Side-chain replacements in a minibinder against a Gemella acetyltransferase

The starting design was a 63-residue helical minibinder set against the [ribosomal protein bS18]-alanine N-acetyltransferase of Gemella. All structures and binding effects described here come from computation, not experiment.

Target sequence: MIKINKVGVEHLDKLSEIDHNNFDDPWSKEMLKNELEHKNAEYYAIFNDDEILGFCGGWYVLDEYQINKIVIDKPHQNKKIGQLFLVYIMELYRTKNAKRAIIEVRESNKIAYKVYVKAGFDVSGRRENYYQNNGETAYVMVREF

Starting binder: MISEEEVRRRQREFAENIDFDDDDLFERLEARRRELEAEGDPDAFFLFMDFLIDLVYTDPRFR

Computed backbone of the complex, before any changes:
């Protein structure tokens, strides 16, 4: 049974595994632990029963949800789960009276860029040399609620 | 309030009439959100989204 629930350090090992499976520049387990323990951190996972299929997390500060990671684990990816998860999270923050959501996306990640545009995000700026592993620029994308 | 049986019936009807490969998926989901909001159950859209994610994950027709 699919459910989306808040998650924390009790799921650190699995969240770290998913991060390492799906990103070239994963956070260390210690960085992820510190993130999950942060007072403003709000992290959610898609569960199929006890199995985590993916997660989304960031900081909710001053009515803004800054998304730091959103991912569906490779064994569970299909064309629409990630998009549906994004819609769920956006509606969650709309009902919490957030003013906007913010995400950074690699300039090279055209697939994610197109998904965010369709989901109502617009480019608000750029951050040069944002990604430490290769110095890549990030687009800063914002969805107003 | 709407019964669980009627909720499941509406969910199946929506699933049979949507193409998840369609470029207007987000627009269709927003339209459904507005319909459910107008019916006055604040949790209805989240329950609908749980259903859709489960459907897309489990049913080969929508993978």
């Amino acid at each position: 049974m699919i459910k989306i629930n808040k998650v924390g350090v009790e799921h650190l090992d699995k969240l770290s595994e998913i991060d390492h499976n799906n990103f070239d520049d994963p956070w260390s387990k210690e960085m992820l632990k510190n993130e999950l323990e942060h007072k403003n951190a709000e992290y959610y996972a898609i569960f199929n029963d006890d199995e985590i299929l993916g997660f989304c997390g960031g900081w909710y500060v001053l009515d803004e949800y800054q998304i730091n990671k959103i991912v569906i684990d490779k064994p569970h990816q299909n064309k629409k789960i990630g998009q549906l998860f994004l819609v769920y999270i956006m509606e969650l923050y709309r009902t919490k009276n957030a003013k906007r959501a913010i995400i950074e996306v690699r300039e090279s990640n055209k697939i994610a860029y197109k998904v965010y545009v369709k989901a109502g995000f617009d480019v608000s700026g750029r951050r040069e040399n944002y990604y430490q592993n290769n110095g890549e620029t990030a687009y800063v994308m914002v969805r107003e609620f | 309030m709407i019964s669980e049986e009627e909720v499941r019936r509406r969910q199946r009807e929506f699933a049979e009439n949507i193409d998840f490969d369609d470029d207007d998926l987000f627009e269709r989901l927003e339209a459904r959100r507005r319909e459910l909001e107008a019916e006055g159950d604040p949790d209805a859209f989240f329950l609908f989204m749980d259903f859709l994610i489960d459907l897309v994950y489990t049913d080969p027709r929508f993978r």

The binder's second and third helices lay along the target helix bearing Leu84, Val87, Tyr88 and Glu91. The third also reached the target's strands around Ile2, while the second approached target Lys118. Each mutant was made from the best design so far, the template, and compared with it.

The first mutant combined Phe46Gly and Tyr57Ala. Phe46 had rested on target Tyr88, Glu91, Leu92 and Thr95, and Tyr57 on target Asn48, Leu53 and Ile81, with a hydrogen bond to His76. The pair was of interest because it greatly impaired predicted binding. Glycine held no steady contact and alanine reached only target Ile2, so two aromatic anchors had probably gone at once.

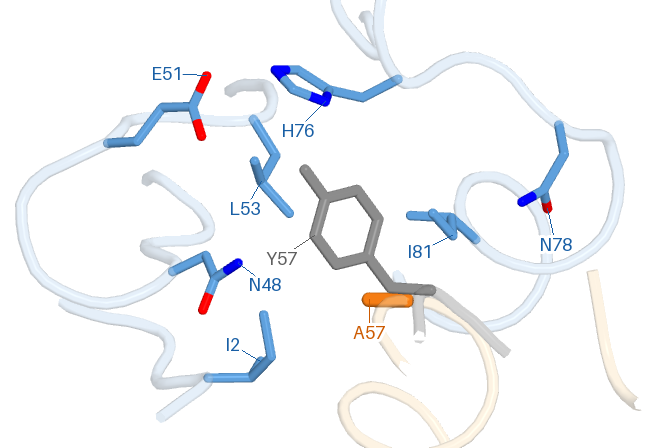
Tyr57Ala near target Ile2, His76 and Ile81, with the old side chain gray, the new one orange and target residues blue. Throughout, dashed lines are the polar contacts of just the one model drawn; the text goes by what most predictions agree on, which may be fewer bonds.

Phe46Gly was next paired with Arg63His, changing the ring beside target Tyr88 and a terminal residue that grazed target Asn78. This mutant was predicted to bind far less strongly than the template. His63 met target Lys79, but Gly46 hardly reached Tyr88. The missing ring seemed the likelier cause.

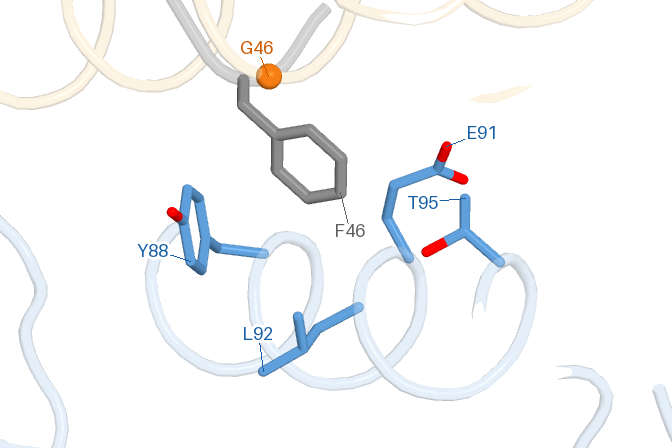
Phe46Gly beside target Tyr88, Glu91, Leu92 and Thr95.

Ile53Val and Arg63Lys altered a contact with target Ile2 and Leu84 and the glancing one with Asn78. The prediction here was affinity-neutral, and the template was kept. Both new residues retained their partners, suggesting that position 53 could spare a methyl group.

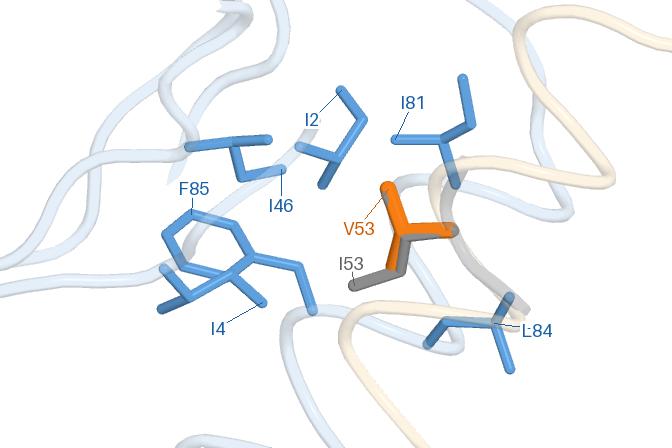
Ile53Val among target Ile2, Ile46, Ile81 and Leu84.

Phe20Val and Phe45Val removed rings lying against target Lys80 and against target Val87 and Glu91, respectively. They drew attention by sharply weakening modelled binding. Val20 had no lasting contact, Val45 kept only Glu91, and binder Met49 left target Leu84. Valine at 45 was perhaps too short to cover the target helix.

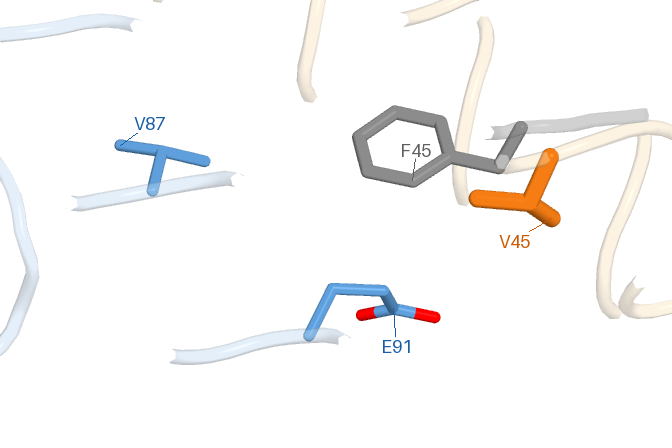
Phe45Val opposite target Val87 and Glu91.

Phe20Pro came with Asp50Leu. Phe20 had leaned on target Lys80 and bonded to it through the backbone, while Asp50 only skimmed target Ile2, Lys3, Ile4 and Tyr88. The mutant was predicted to bind more strongly and became the template. Pro20 made little contact, but Leu50 settled against all four neighbours, and the backbone of binder Asp22 now bonded to Lys80. Leucine plausibly suited this largely nonpolar patch better than a carboxylate, though proline may also have helped by shaping the loop.

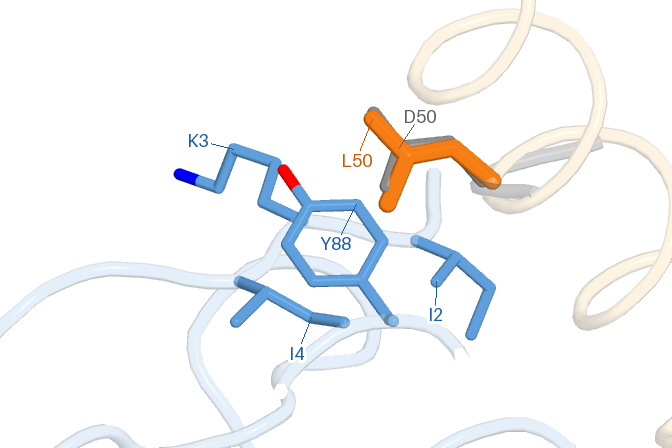
Asp50Leu beside target Ile2, Lys3, Ile4 and Tyr88.

On this template, Phe26Ala and Tyr57Leu replaced a ring spanning target Gln83, Val87, Val115, Lys118 and Ala119, and the tyrosine bonded to target His76. The pair was computed to be affinity-reducing. Ala26 kept only Lys118, and Leu57 touched target Ile2, Leu53 and Ile81 without the hydrogen bond. Either loss could have mattered.

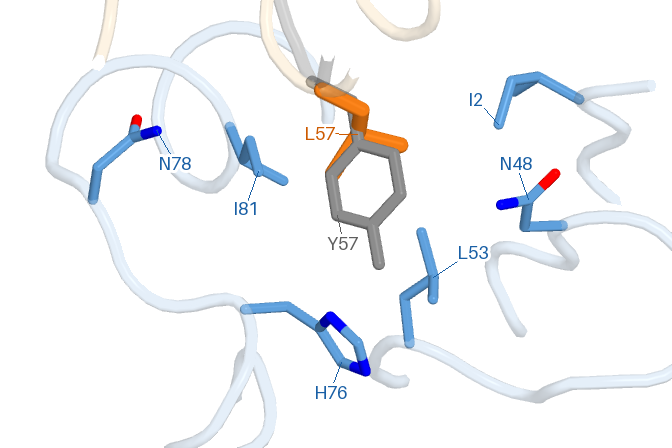
Tyr57Leu near target Ile2, Leu53, His76 and Ile81.

Leu25Phe and Arg63Lys changed a leucine against target Lys80 and Leu84 and the arginine brushing target Asn78 and Lys79. Their interest lay in a drop in predicted binding. Phe25 retained only Leu84, and binder residues 21 to 23 lost several contacts, so the larger ring may have displaced that loop.

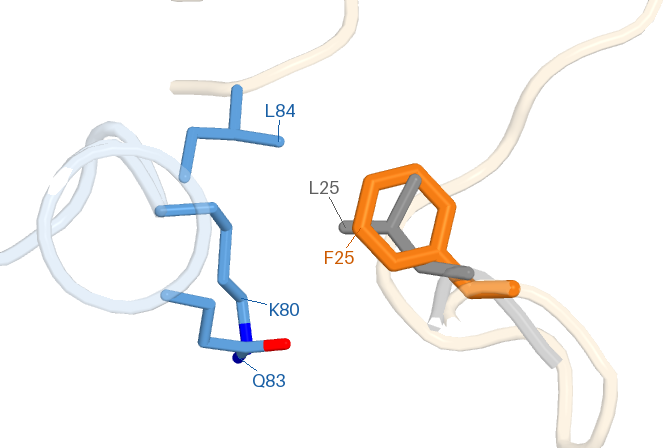
Leu25Phe beside target Lys80, Gln83 and Leu84.

Phe45His was combined with Phe62Tyr. Phe45 had covered target Val87 and Glu91, while Phe62 lay on target Asn78 and Lys80 with a backbone bond to Lys79. Modelled binding was much weaker than the template's. His45 lost Val87, as valine had, and Tyr62 moved its backbone bond to Asn78. A polar imidazole was probably a poor cover for Val87, although its effect was not isolated.

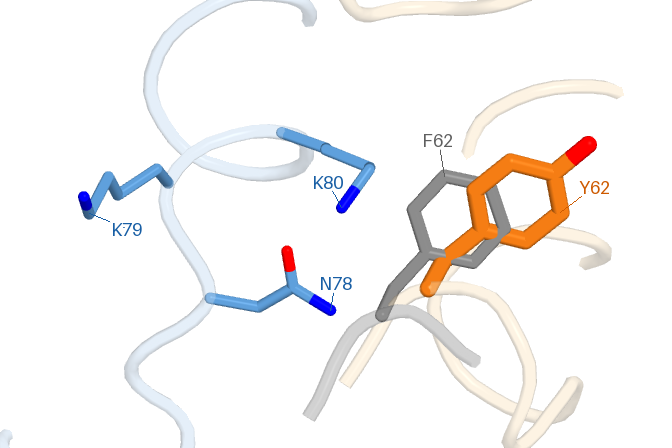
Phe62Tyr by target Asn78, Lys79 and Lys80.

Phe46Val and Phe62Asp replaced the rings on the target's Tyr88 patch and Lys80 loop. The predicted effect was affinity-reducing. Val46 reached target Tyr88 and Glu91 but not Leu92 or Thr95, and Asp62 engaged only target Lys79. Both smaller residues apparently left useful surface uncovered.

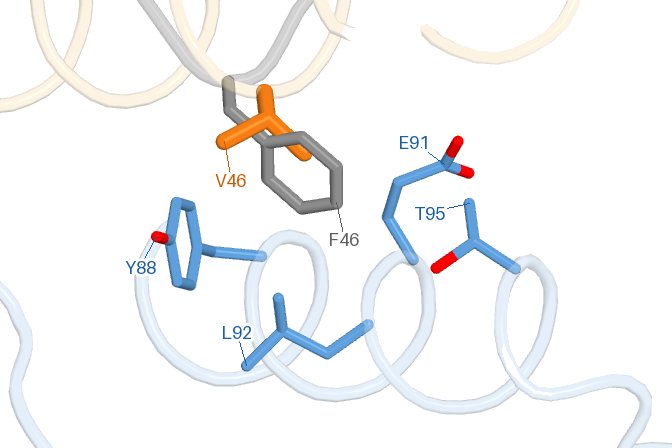
Phe46Val facing target Tyr88, Glu91, Leu92 and Thr95.

Phe46Tyr and Phe62Leu changed the same two rings, beside target Tyr88 and Lys80. The pair was instructive because it impaired predicted binding. Tyr46 hydrogen-bonded to target Thr95 and the backbone of Glu91 and Leu92, while Leu62 made just a backbone bond to Lys80. The new bonds may not have repaid the cost of desolvating a hydroxyl, or the lost packing at 62 may have dominated.

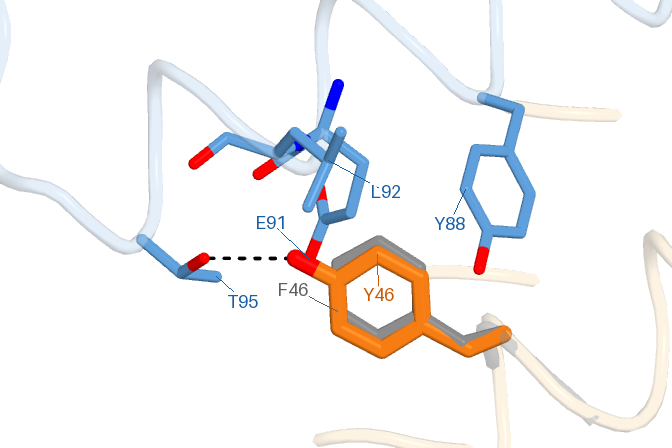
Phe46Tyr with target Tyr88, Glu91, Leu92 and Thr95.

Asp23Tyr and Phe62Glu replaced the salt-bridge partner of target Lys118 and the ring on target Asn78 and Lys80. The mutant was expected to bind far more weakly than the template. Tyr23 scarcely met Lys118, and Glu62 found no stable partner despite the target's lysines. Losing an ion pair and the tail's packing together was the likely trouble.

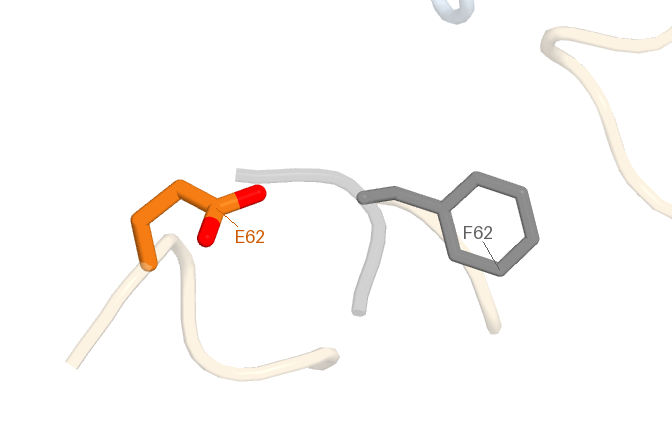
Phe62Glu with the old binder laid onto the new pose, and no target residue near enough to draw.

Pro20Glu and Phe46Gly changed a proline grazing target Lys79 and Lys80 and the ring on the Tyr88 patch. They were affinity-reducing in the prediction. Glu20 formed a salt bridge with Lys79, but binder Asp21 lost its own, and Gly46 only brushed the target helix. Trading one bridge for another presumably could not offset the missing ring.

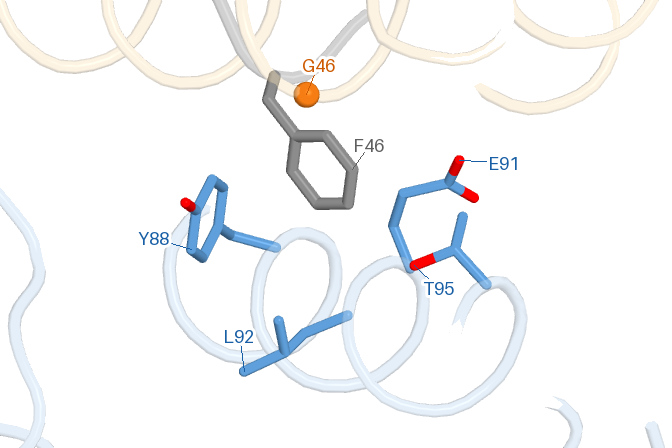
Phe46Gly near target Tyr88, Glu91, Leu92 and Thr95.

Phe26His and Leu50Trp altered the ring between target Val87 and Lys118 and the leucine on the target's first strand. The point of note was weaker predicted binding. His26 bonded to the backbone of Lys118 but left Val87, and Trp50 bonded to target Tyr88 but left Ile2 and Ile4. Exchanging nonpolar contact for hydrogen bonds seemed unprofitable here.

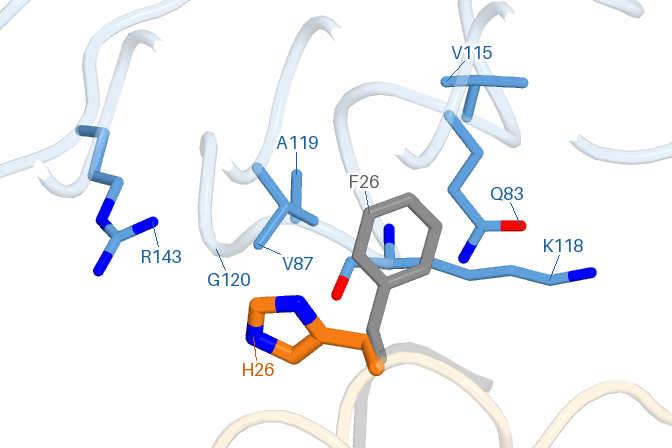
Phe26His among target Val87, Val115, Lys118 and Ala119.

Phe26Met and Leu29Trp replaced two residues that shared target Val87. Computed binding fell far below the template's. Both still touched Val87, but binder Phe45 no longer did, and binder Arg33 lost its salt bridge to target Glu91. The bulky indole may have crowded its neighbours out of position.

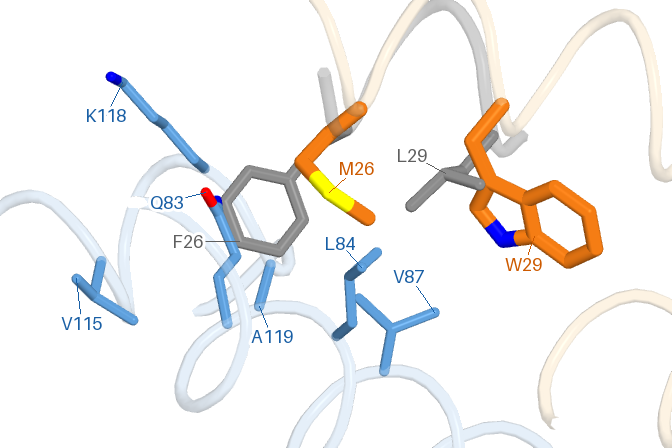
Phe26Met and Leu29Trp near target Gln83, Val87 and Lys118.

Pro20Asp and Ile53Tyr changed the proline near target Lys79 and an isoleucine nestled among target Ile2, Ile46, Ile81 and Leu84. The prediction was strongly affinity-reducing. The binder could not be placed reliably, so no new contacts could be read. Tyrosine may simply have been too large for the site.

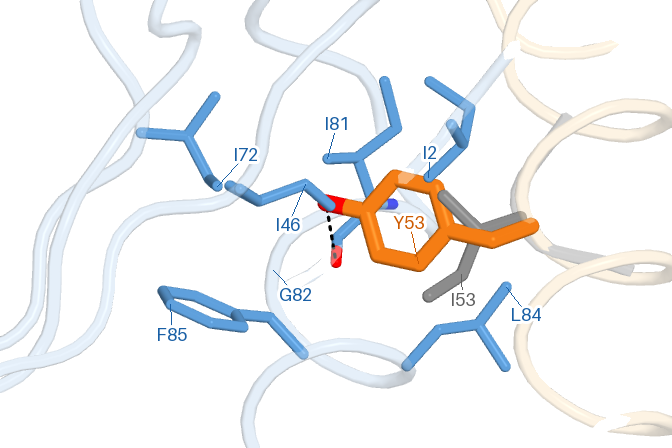
Ile53Tyr with target Ile2, Ile46, Ile81 and Leu84.

Phe26Leu and Ile53Thr replaced the ring stretching from target Gln83 to Ala119 and that same enclosed isoleucine. The pair merited a look because it improved predicted binding, and it became the template. Leu26 kept only target Lys118 and Ala119, and Thr53 only Ile2. Elsewhere, binder Asp54 gained target Met1 and a hydrogen bond to the Ile2 backbone, and binder Arg33 came against target Arg94. Smaller side chains may have let the helices reseat, but the contacts did not clearly explain the gain or assign it to either replacement.

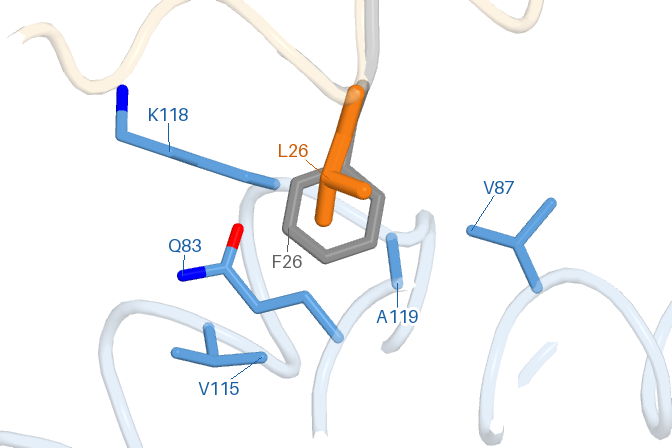
Phe26Leu near target Gln83, Val87, Lys118 and Ala119.

Met49Ile and Tyr57Val changed a methionine on target Leu84, Val87 and Tyr88 and the tyrosine bonded to target His76. This mutant was predicted to bind less strongly than the new template. Ile49 kept all three partners, whereas Val57 touched only target Ile81 and binder Asp54 lost its new contacts. The tyrosine looked the costlier loss.

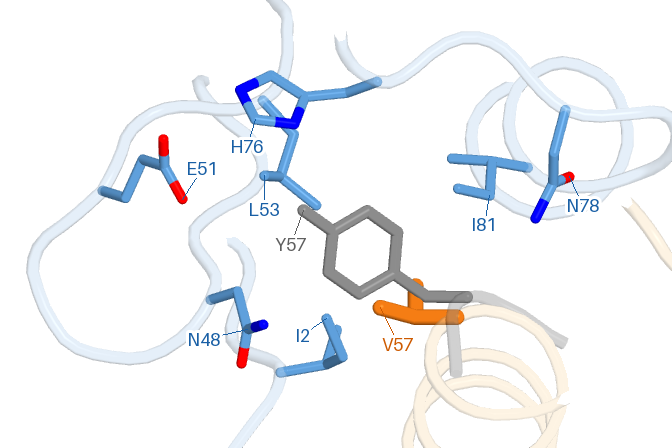
Tyr57Val near target Asn48, Leu53, His76 and Ile81.

Met49Ile, at the same site on the target helix, was then paired with Asp54Ala, where aspartate had engaged target Met1 and Ile2. The pair was informative in that it impaired modelled binding. Ile49 again kept its partners, while Ala54 lost Met1 and the bond to the Ile2 backbone. That bond probably mattered, though a penalty from the branched isoleucine could not be excluded.

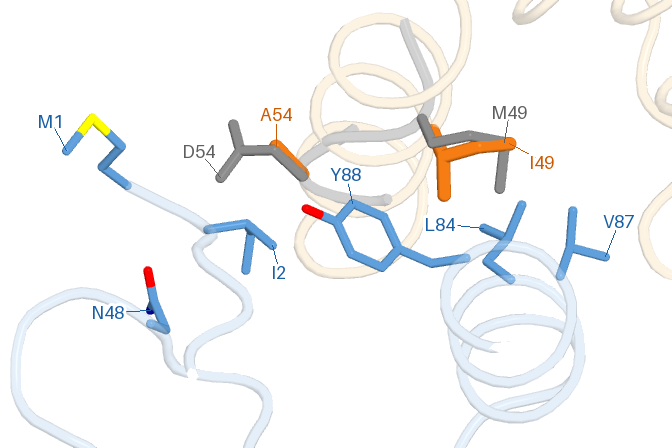
Met49Ile and Asp54Ala with target Met1, Ile2, Leu84, Val87 and Tyr88.

The best design overall carried Phe20Pro, Phe26Leu, Asp50Leu and Ile53Thr. It was predicted to bind far better than the starting design, through a confidently modelled interface.

Final binder: MISEEEVRRRQREFAENIDPDDDDLLERLEARRRELEAEGDPDAFFLFMLFLTDLVYTDPRFR

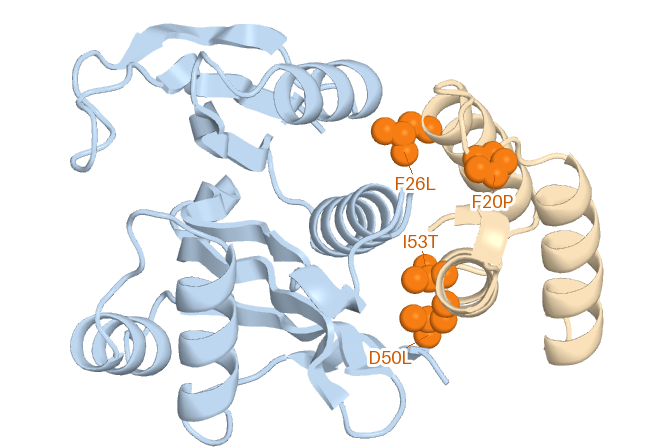
The final complex, with the target pale blue, the binder pale orange and side chains that differ from the start as orange spheres.

For this target, the predictions favor a largely hydrophobic third helix: phenylalanines at binder positions 45 and 46 and methionine at 49 against the target helix, leucine at 50 over target Ile2, Ile4 and Tyr88, and tyrosine at 57 reaching target His76. Around that core they favor Asp23 paired with target Lys118, Arg33 with target Glu91, Asp54 bonded to the target's first strand, and Phe62 on its Lys80 loop. Proline at 20, leucine at 26 and threonine at 53 belong to the favored combination despite sparse contacts, with the caution that all replacements were assessed in pairs. The predictions argue against adding bulk at binder positions 25, 29 or 53, trimming the rings at 45, 46, 57 or 62, and giving up nonpolar packing merely to gain a hydrogen bond.